# Side-chain preferences at a nanobody interface with molybdenum cofactor guanylyltransferase

The target is molybdenum cofactor guanylyltransferase from Sphingomonadaceae: MSIPPTDDGPTPRILGAVLAGGRSSRFGSDKAAALFAGRPLIDHAADALRPWVDAVVVMGGNRPGAVPDRPRPDLGPLGGLAGALAHARDTGFDTVLTLACDTPHLPDGLLAELTRSAPSVCVDSPTIGYWPASLADTLIAYLADAQDRSVRGWARRCDARPVVASGRIANVNTPADLDRL

The starting binder is a nanobody of 124 residues: EVQLLESGGGEVQPGGSLRLSCAASGFTFSYHRMSWYRQAPGKQREWVSTILEDGITYYAESVKGRFTISRDNAKNTLYLQMSSLRAEDTAVYYCATILRPRRSSTGFGLEPYWGQGTLVTVKP

Modelled complex:
């Protein structure tokens, strides 16, 4: 019996991370718990990840079971990404696929295009990205020294492949944005 | 070549049941998760359900308690048992898999594949 030369061996394990922390001040309440179509935004994000990932974690905030940001709280979305990468490395995942809870509608094909290679980032909403877990220590060091802590700045530093969405990504930044979804 | 061939679609009354099947070939079926997606007229394709390699299942909230995903690794076949069907379940249903390269591959790329779909129509 011969084994065909296919890609059928052990597959990489992928962690889905919902970036639920961040600025709720414009929203006036906990954005991740805000309802869209009768369900919290955080649950919409988790559902979008499930076909692509082996597990889903929530980053940041005061939620029970949330994975902590790294190296410390209050470093914005990159702190959430760093925490997710460190968690992935420490628990046996090879990559992280991220979403923020403020983009409940994703264009068809966006996650397929992002996951063609890592690292990659969505230009239109850079909290949506696909990252090797091996970047954990590099990102943590970047956060210690960098003046630009935006996801776009990090993406440039690590030469992440830019992905342009095929359609508009509506962000939820205020309660009124929910009405326009 | 990866092939996913859906069958079992048709017309049904509200409250009715259908069982969809997907015959898979061109990859080692038991090593890979399988999913169902659907696309209603004028809407984007949406995820319905996923079954992992070890049999763990996940469902979109809109179908929980009404749909059951299952697989038969000996027959390389994925199933979706649909019950309590509603008008909003009318869609083309797609079988899907996401192949993952071995860890020795650079880039960690994923390779999604979809079948051609099978139409389910729930009469008003």
């Amino acid at each position: 019996m011969s084994i065909p030369p296919t890609d059928d061996g052990p597959t990489p394990r992928i962690l889905g991370a919902v970036l639920a922390g961040g600025r709720s001040s414009r929203f006036g309440s906990d954005k991740a718990a805000a309802l869209f179509a009768g369900r919290p935004l955080i649950d919409h994000a988790a559902d979008a990840l499930r076909p692509w990932v082996d597990a889903v974690v929530v980053m940041g905030g005061n939620r029970p079971g949330a994975v902590p940001d790294r190296p410390r709280p209050d470093l914005g979305p990159l702190g959430g990404l760093a925490g997710a990468l460190a968690h992935a490395r420490d628990t046996g995942f090879d990559t992280v696929l991220t979403l923020a809870c403020d983009t409940p509608h994703l264009p068809d094909g966006l996650l397929a295009e992002l996951t063609r290679s890592a690292p990659s980032v969505c230009v239109d909403s850079p909290t949506i990205g696909y990252w090797p877990a091996s970047l954990a220590d590099t990102l943590i060091a970047y956060l210690a020294d960098a003046q630009d802590r935006s996801v776009r700045g990090w993406a440039r530093r690590c030469d992440a492949r830019p992905v342009v969405a095929s359609g508009r990504i509506a962000n939820v930044n205020t309660p009124a944005d929910l009405d326009r979804l | 070549e990866v092939q996913l061939l859906e069958s079992g679609g048709g017309e049904v009354q509200p409250g009715g049941s259908l069982r969809l099947s997907c015959a898979a070939s061109g990859f080692t079926f038991s090593y890979h998760r399988m999913s169902w997606y659907r696309q209603a007229p004028g809407k984007q394709r949406e995820w319905v359900s996923t079954i992992l390699e070890d049999g763990i299942t996940y469902y979109a909230e809109s179908v929980k308690g009404r749909f059951t995903i299952s697989r038969d690794n000996a027959k390389n076949t994925l199933y979706l048992q649909m019950s309590s069907l509603r008008a909003e379940d009318t869609a083309v249903y797609y079988c899907a898999t996401i192949l993952r390269p071995r860890r020795s591959s650079t880039g960690f790329g994923l390779e999604p594949y979809w079948g051609q779909g099978t139409l389910v129509t729930v009469k008003p």

Residues are numbered sequentially along each chain, not by an antibody scheme. Every structure and binding effect described here is computed rather than measured.

The site comprises the target's N-terminal loop, a helix and adjoining loop spanning D47 to D54, and a patch around I14, T95, T115 and Y130. In the starting model, the nanobody's framework residues Y37 and W47 rest against the helix, its R33 pairs with target D54, and CDR3 extends across the patch. Each variant is built on the running best, initially this design.

## CDR3 and the surface around target W52

The first variant swaps Y to K at position 58, F to W at position 108 and L to F at position 110. As a result, much predicted affinity is lost. Binder F108 originally lies against target D94, T95 and P132, and binder L110 against target I14, W52 and T115. Larger rings may crowd these sites, and K58 may repel target R50, but the variant cannot be reliably placed, so neither idea can be checked.

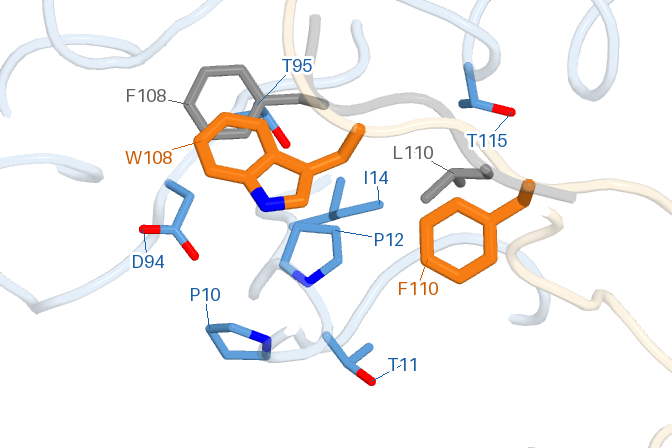
The swaps L to F at position 110 and F to W at position 108 appear with old side chains in gray, new ones in orange, and target residues including I14, T95 and T115 in blue. These views use one predicted model apiece and draw its polar contacts as dashes; the discussion ignores those that don't recur across predictions.

With Y to Q at position 58 and R to Y at position 100 installed, the nanobody is predicted to be a far inferior binder. Its R100 begins with a salt bridge to target D54 and hydrogen bonds to the backbone of target P12 and W52. Tyrosine lacks that charge, and glutamine offers no ring to target R50. No dependable complex emerges to distinguish these effects.

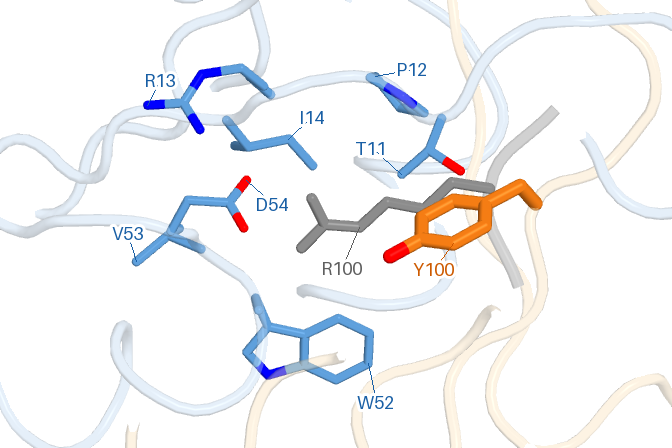
R to Y at position 100 is shown with target P12, W52 and D54.

Predicted binding with R to K at position 100 and P to I at position 112 improves greatly, and this variant becomes the running best. The lysine retains only arginine's contact with target T11, while binder Q44 gains packing against target D108. Isoleucine, like proline, rests on target W52 and may cover its indole better, although the contacts do not explain so large a gain.

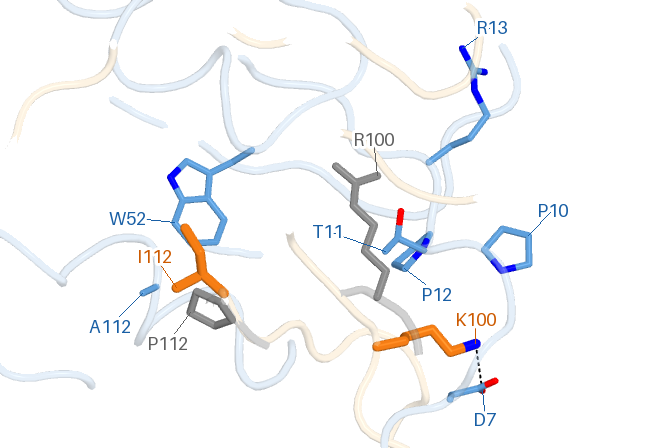
R to K at position 100 and P to I at position 112 are shown with target T11, P12 and W52.

The binder is next changed by T to Y at position 28 and L to D at position 110. Severe impairment of binding is predicted, with no well-defined bound arrangement. Binder T28 has no persistent partner in the running best, whereas L110 nestles among target T11, P12, I14 and T115. Burying a carboxylate in these uncharged surroundings is probably costly.

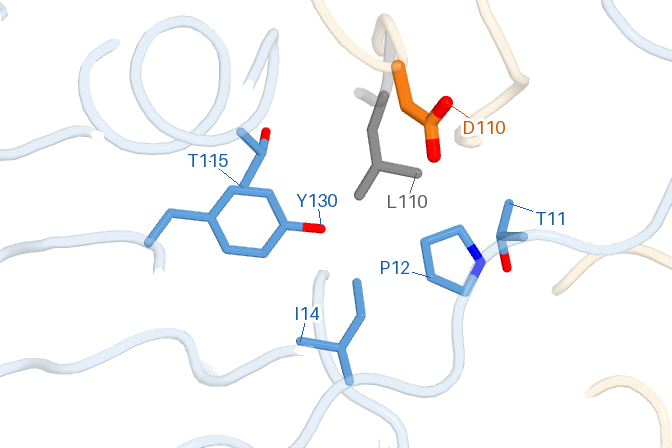
L to D at position 110 is overlaid on the earlier pose, beside target P12, I14 and T115.

## CDR1, CDR2 and the target helix

Against the running best, a variant with Y to N at position 31, Y to N at position 58 and I to P at position 112 is predicted to be the weaker binder. Binder position 31 only grazes the target's N-terminal loop with either residue. N58 adds a hydrogen bond to target R50, and P112 touches target A112 as well as W52, so these local contacts do not account for the decline.

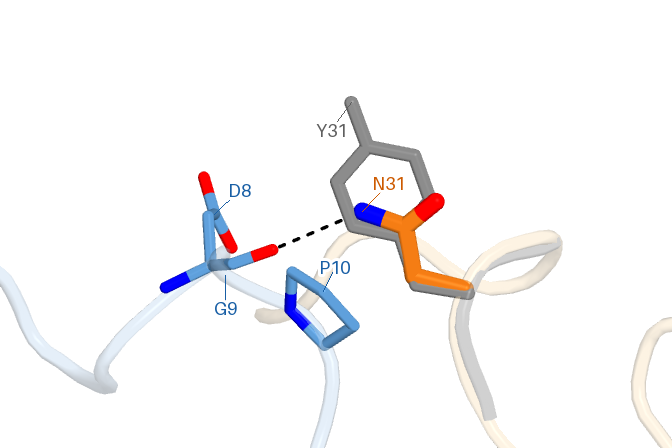
Y to N at position 31 is shown with target D8, G9 and P10.

Once R to M at position 33 and Y to D at position 58 are introduced, binding is expected to fall far below the running best. Binder R33 hydrogen-bonds to the backbone of target W52 and V53 and forms a salt bridge with D54. Methionine can do neither, which may be why no credible complex results, though the aspartate could contribute.

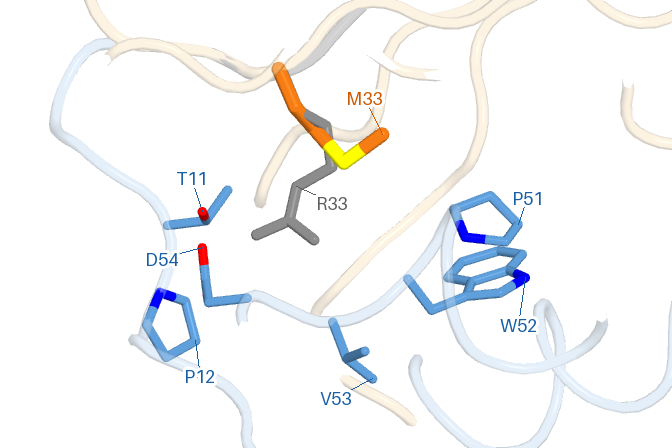
R to M at position 33 is overlaid on the earlier pose, beside target W52, V53 and D54.

## The binder loops, the target's N-terminus and the Y130 patch

As a result of H to N at position 32, R to Y at position 102 and E to L at position 111, computed affinity drops sharply. The binder loses light contact between position 32 and the N-terminal loop, position 102 moves from target P5 to D7, and the salt bridge from E111 to target R116 disappears. The whole nanobody also shifts, making and breaking other contacts, so no single cause stands out.

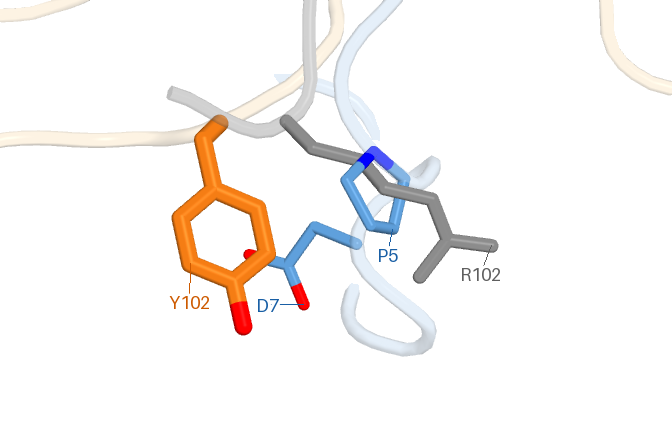
R to Y at position 102 is shown with target P5 and D7, the old binder overlaid on the new pose.

With T to H at position 50, L to T at position 99 and F to Y at position 108 installed, the modelled binder is markedly inferior. Y108 keeps the backbone hydrogen bond to target Y130 but no longer packs against that residue or target D94. H50 settles against target P51, which binder Y37 ceases to touch. The added hydroxyl may fit poorly, or the histidine may displace the framework.

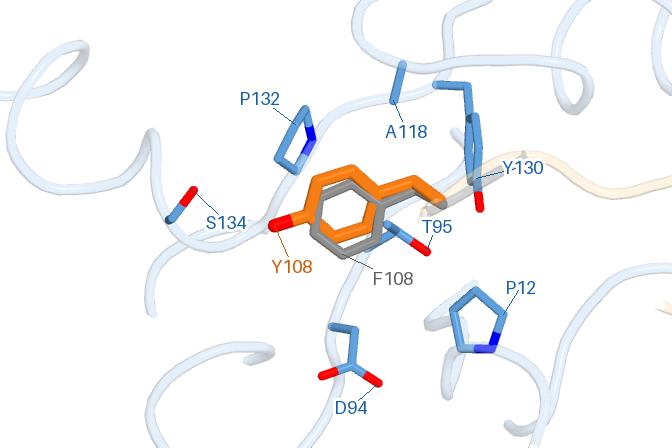
F to Y at position 108 is shown with target T95, A118, Y130 and P132.

Predicted binding with Y to N at position 31, Y to N at position 58 and K to R at position 100 holds roughly level, and the running best is retained. N31 remains peripheral, N58 still meets target R50, and R100 reaches target D7 as well as T11. The same asparagines fare worse alongside P112, suggesting that proline is a liability, that arginine compensates here, or both.

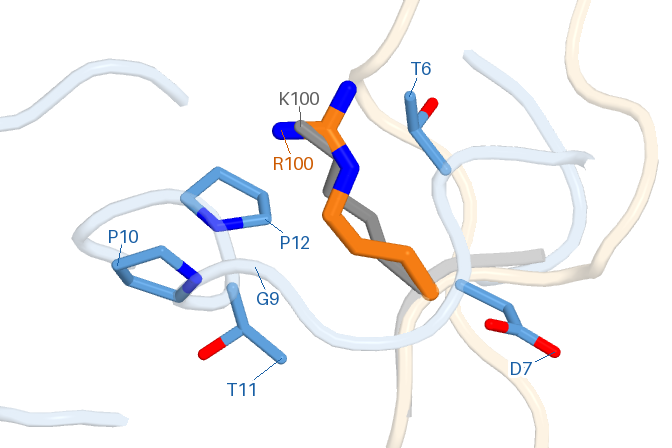
K to R at position 100 is shown with target D7 and T11.

The binder is then changed by E to R at position 53, K to R at position 100 and E to K at position 111. Enhanced binding is predicted, and all three swaps enter the running best. R100 now forms a salt bridge and a backbone hydrogen bond with target D7, and binder E61 gains a salt bridge to target R39. These may outweigh the lost pairing of position 111 with target R116. Position 53 merely exchanges one like-charged neighbor, target D54, for another, target R13.

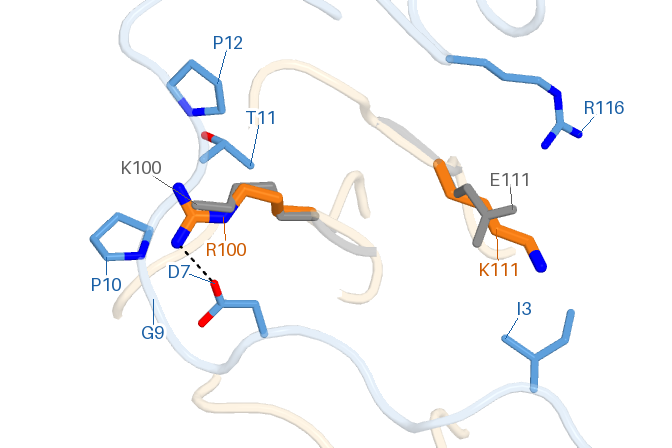
K to R at position 100 and E to K at position 111 are shown with target D7, T11 and R116.

Compared with this running best, a variant with T to K at position 28, I to A at position 98 and F to L at position 108 is predicted to bind more weakly. The hydrogen bonds that T28 now makes to target D8 are lost, and alanine falls short of target W52. L108 preserves the backbone hydrogen bond but gives up packing against target P12 and Y130. Each loss could contribute.

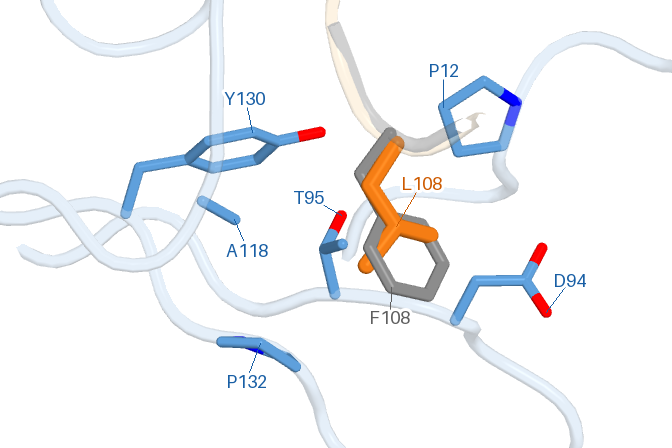
F to L at position 108 is shown with target P12, T95, Y130 and P132.

Once R to L at position 100 and R to K at position 103 are introduced, binding is expected to decrease. Leucine leans on target T11 but does not replace arginine's bonds to target D7. Neither residue at position 103 has a lasting target contact here, making position 100 the likelier cause.

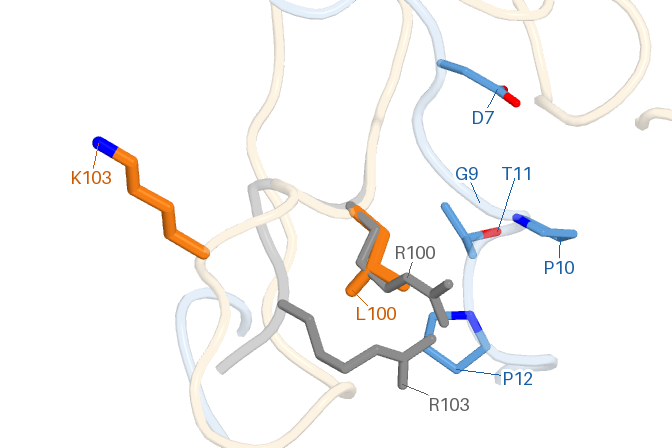
R to L at position 100 and R to K at position 103 are shown with target D7, T11 and P12.

As a result of Y to D at position 58, R to H at position 102 and Y to N at position 113, predicted affinity falls steeply. The binder loses packing from position 102 to target P4 and from position 113 to target T6. D58 gains a salt bridge to target R50, but the binder also loses contact with target D47 and its bridge to target R39. A new charge pair need not improve the interface as a whole.

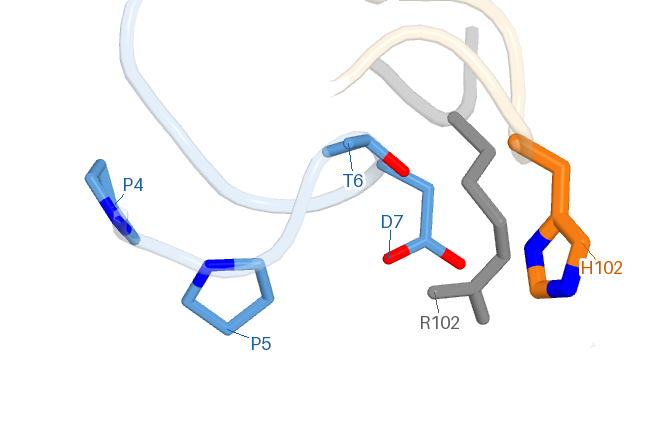
R to H at position 102 is shown with target P4, P5, T6 and D7.

With R to T at position 53, R to M at position 100 and F to I at position 108 installed, a far inferior binder is predicted. Threonine removes the like charge near target R13, but methionine abandons target D7 for P12, and isoleucine no longer packs against target A118, Y130 or P132. A branched aliphatic side chain seems unable to span the surface that the phenyl ring covers.

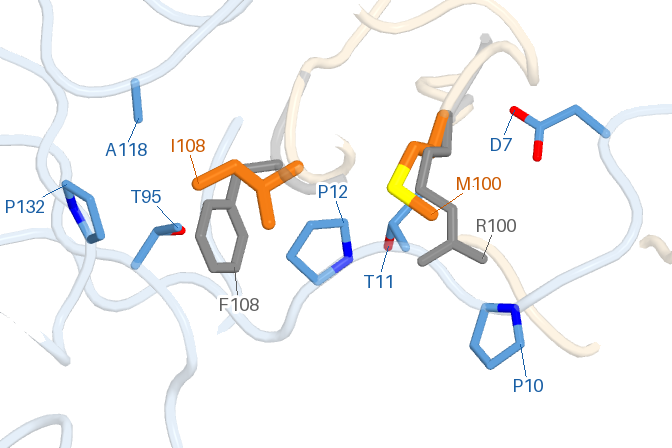
F to I at position 108 and R to M at position 100 are shown with target D7, P12, T95 and P132.

Computed binding with L to I at position 99 and K to R at position 111 holds about steady, and neither swap is kept. Position 99 trades packing on target T6 for a glancing contact with T11, while R111 approaches the like-charged target R116. Both positions appear to tolerate these conservative changes.

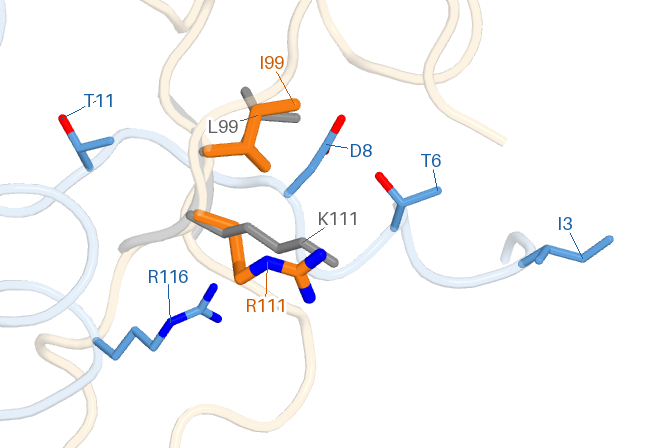
L to I at position 99 and K to R at position 111 are shown with target T6, T11 and R116.

## CDR1 and the target's aspartates

The binder is changed by R to P at position 33 and R to S at position 102. What follows is a large predicted impairment, and the binding geometry becomes uncertain. Proline cannot reproduce the polar network around target D54 and may distort the binder's backbone, while serine may be too short to reach target P4. As with methionine, the outcome points toward R33 without isolating it.

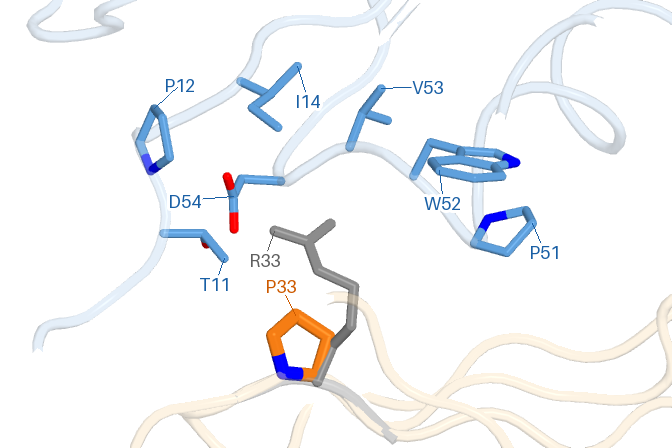
R to P at position 33 is overlaid on the earlier pose, beside target W52, V53 and D54.

Against the running best, a variant with T to V at position 28, Y to N at position 58 and R to Y at position 102 is predicted to be much weaker. Valine resembles threonine in shape but lacks its hydroxyl, and the hydrogen bonds to target D8 vanish. N58 loses contact with target R50, unlike in earlier variants, whereas Y102 still meets target P4. The effect of asparagine therefore seems to depend on its context.

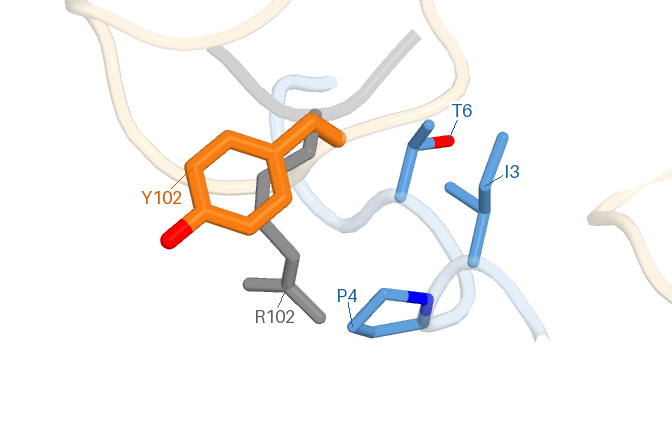
R to Y at position 102 is shown with target I3, P4 and T6, the old binder overlaid on the new pose.

## The interface as a whole

The best design differs from the start by E to R at position 53, E to K at position 111 and P to I at position 112, with position 100 back at its original arginine. Its interface is confidently modelled, and its predicted binding is far better than that of the start.

Its sequence is: EVQLLESGGGEVQPGGSLRLSCAASGFTFSYHRMSWYRQAPGKQREWVSTILRDGITYYAESVKGRFTISRDNAKNTLYLQMSSLRAEDTAVYYCATILRPRRSSTGFGLKIYWGQGTLVTVKP

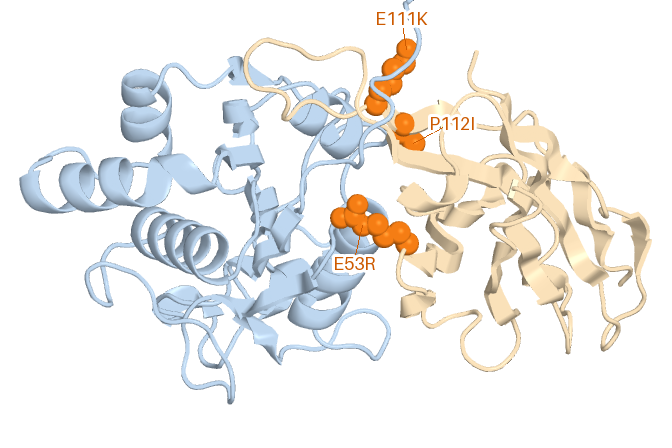
The final complex shows the target in pale blue and the binder in pale orange, with side chains that differ from the start as orange spheres.

Because every variant combines swaps, preferences at single positions remain inferences. The predictions favor a hydrophobic CDR3 surface: phenylalanine at 108 across target T95, A118, Y130 and P132, leucine at 110 between target I14 and T115, and isoleucines at 98 and 112 against target W52. The binder's aromatic Y37, W47 and Y58 cover the helix around target R50 and P51.

Around this core, the predictions favor specific polar partners: arginine at 33 for target D54, arginine at 100 for target D7, threonine at 28 for target D8 and glutamate at 61 for target R39. Lysine is also workable at 100, and positions 99 and 111 accept conservative swaps. They disfavor designs that remove the positive charge at 33 or 100, replace F108 or R102, put an acidic or aromatic residue at 110, or return proline to 112.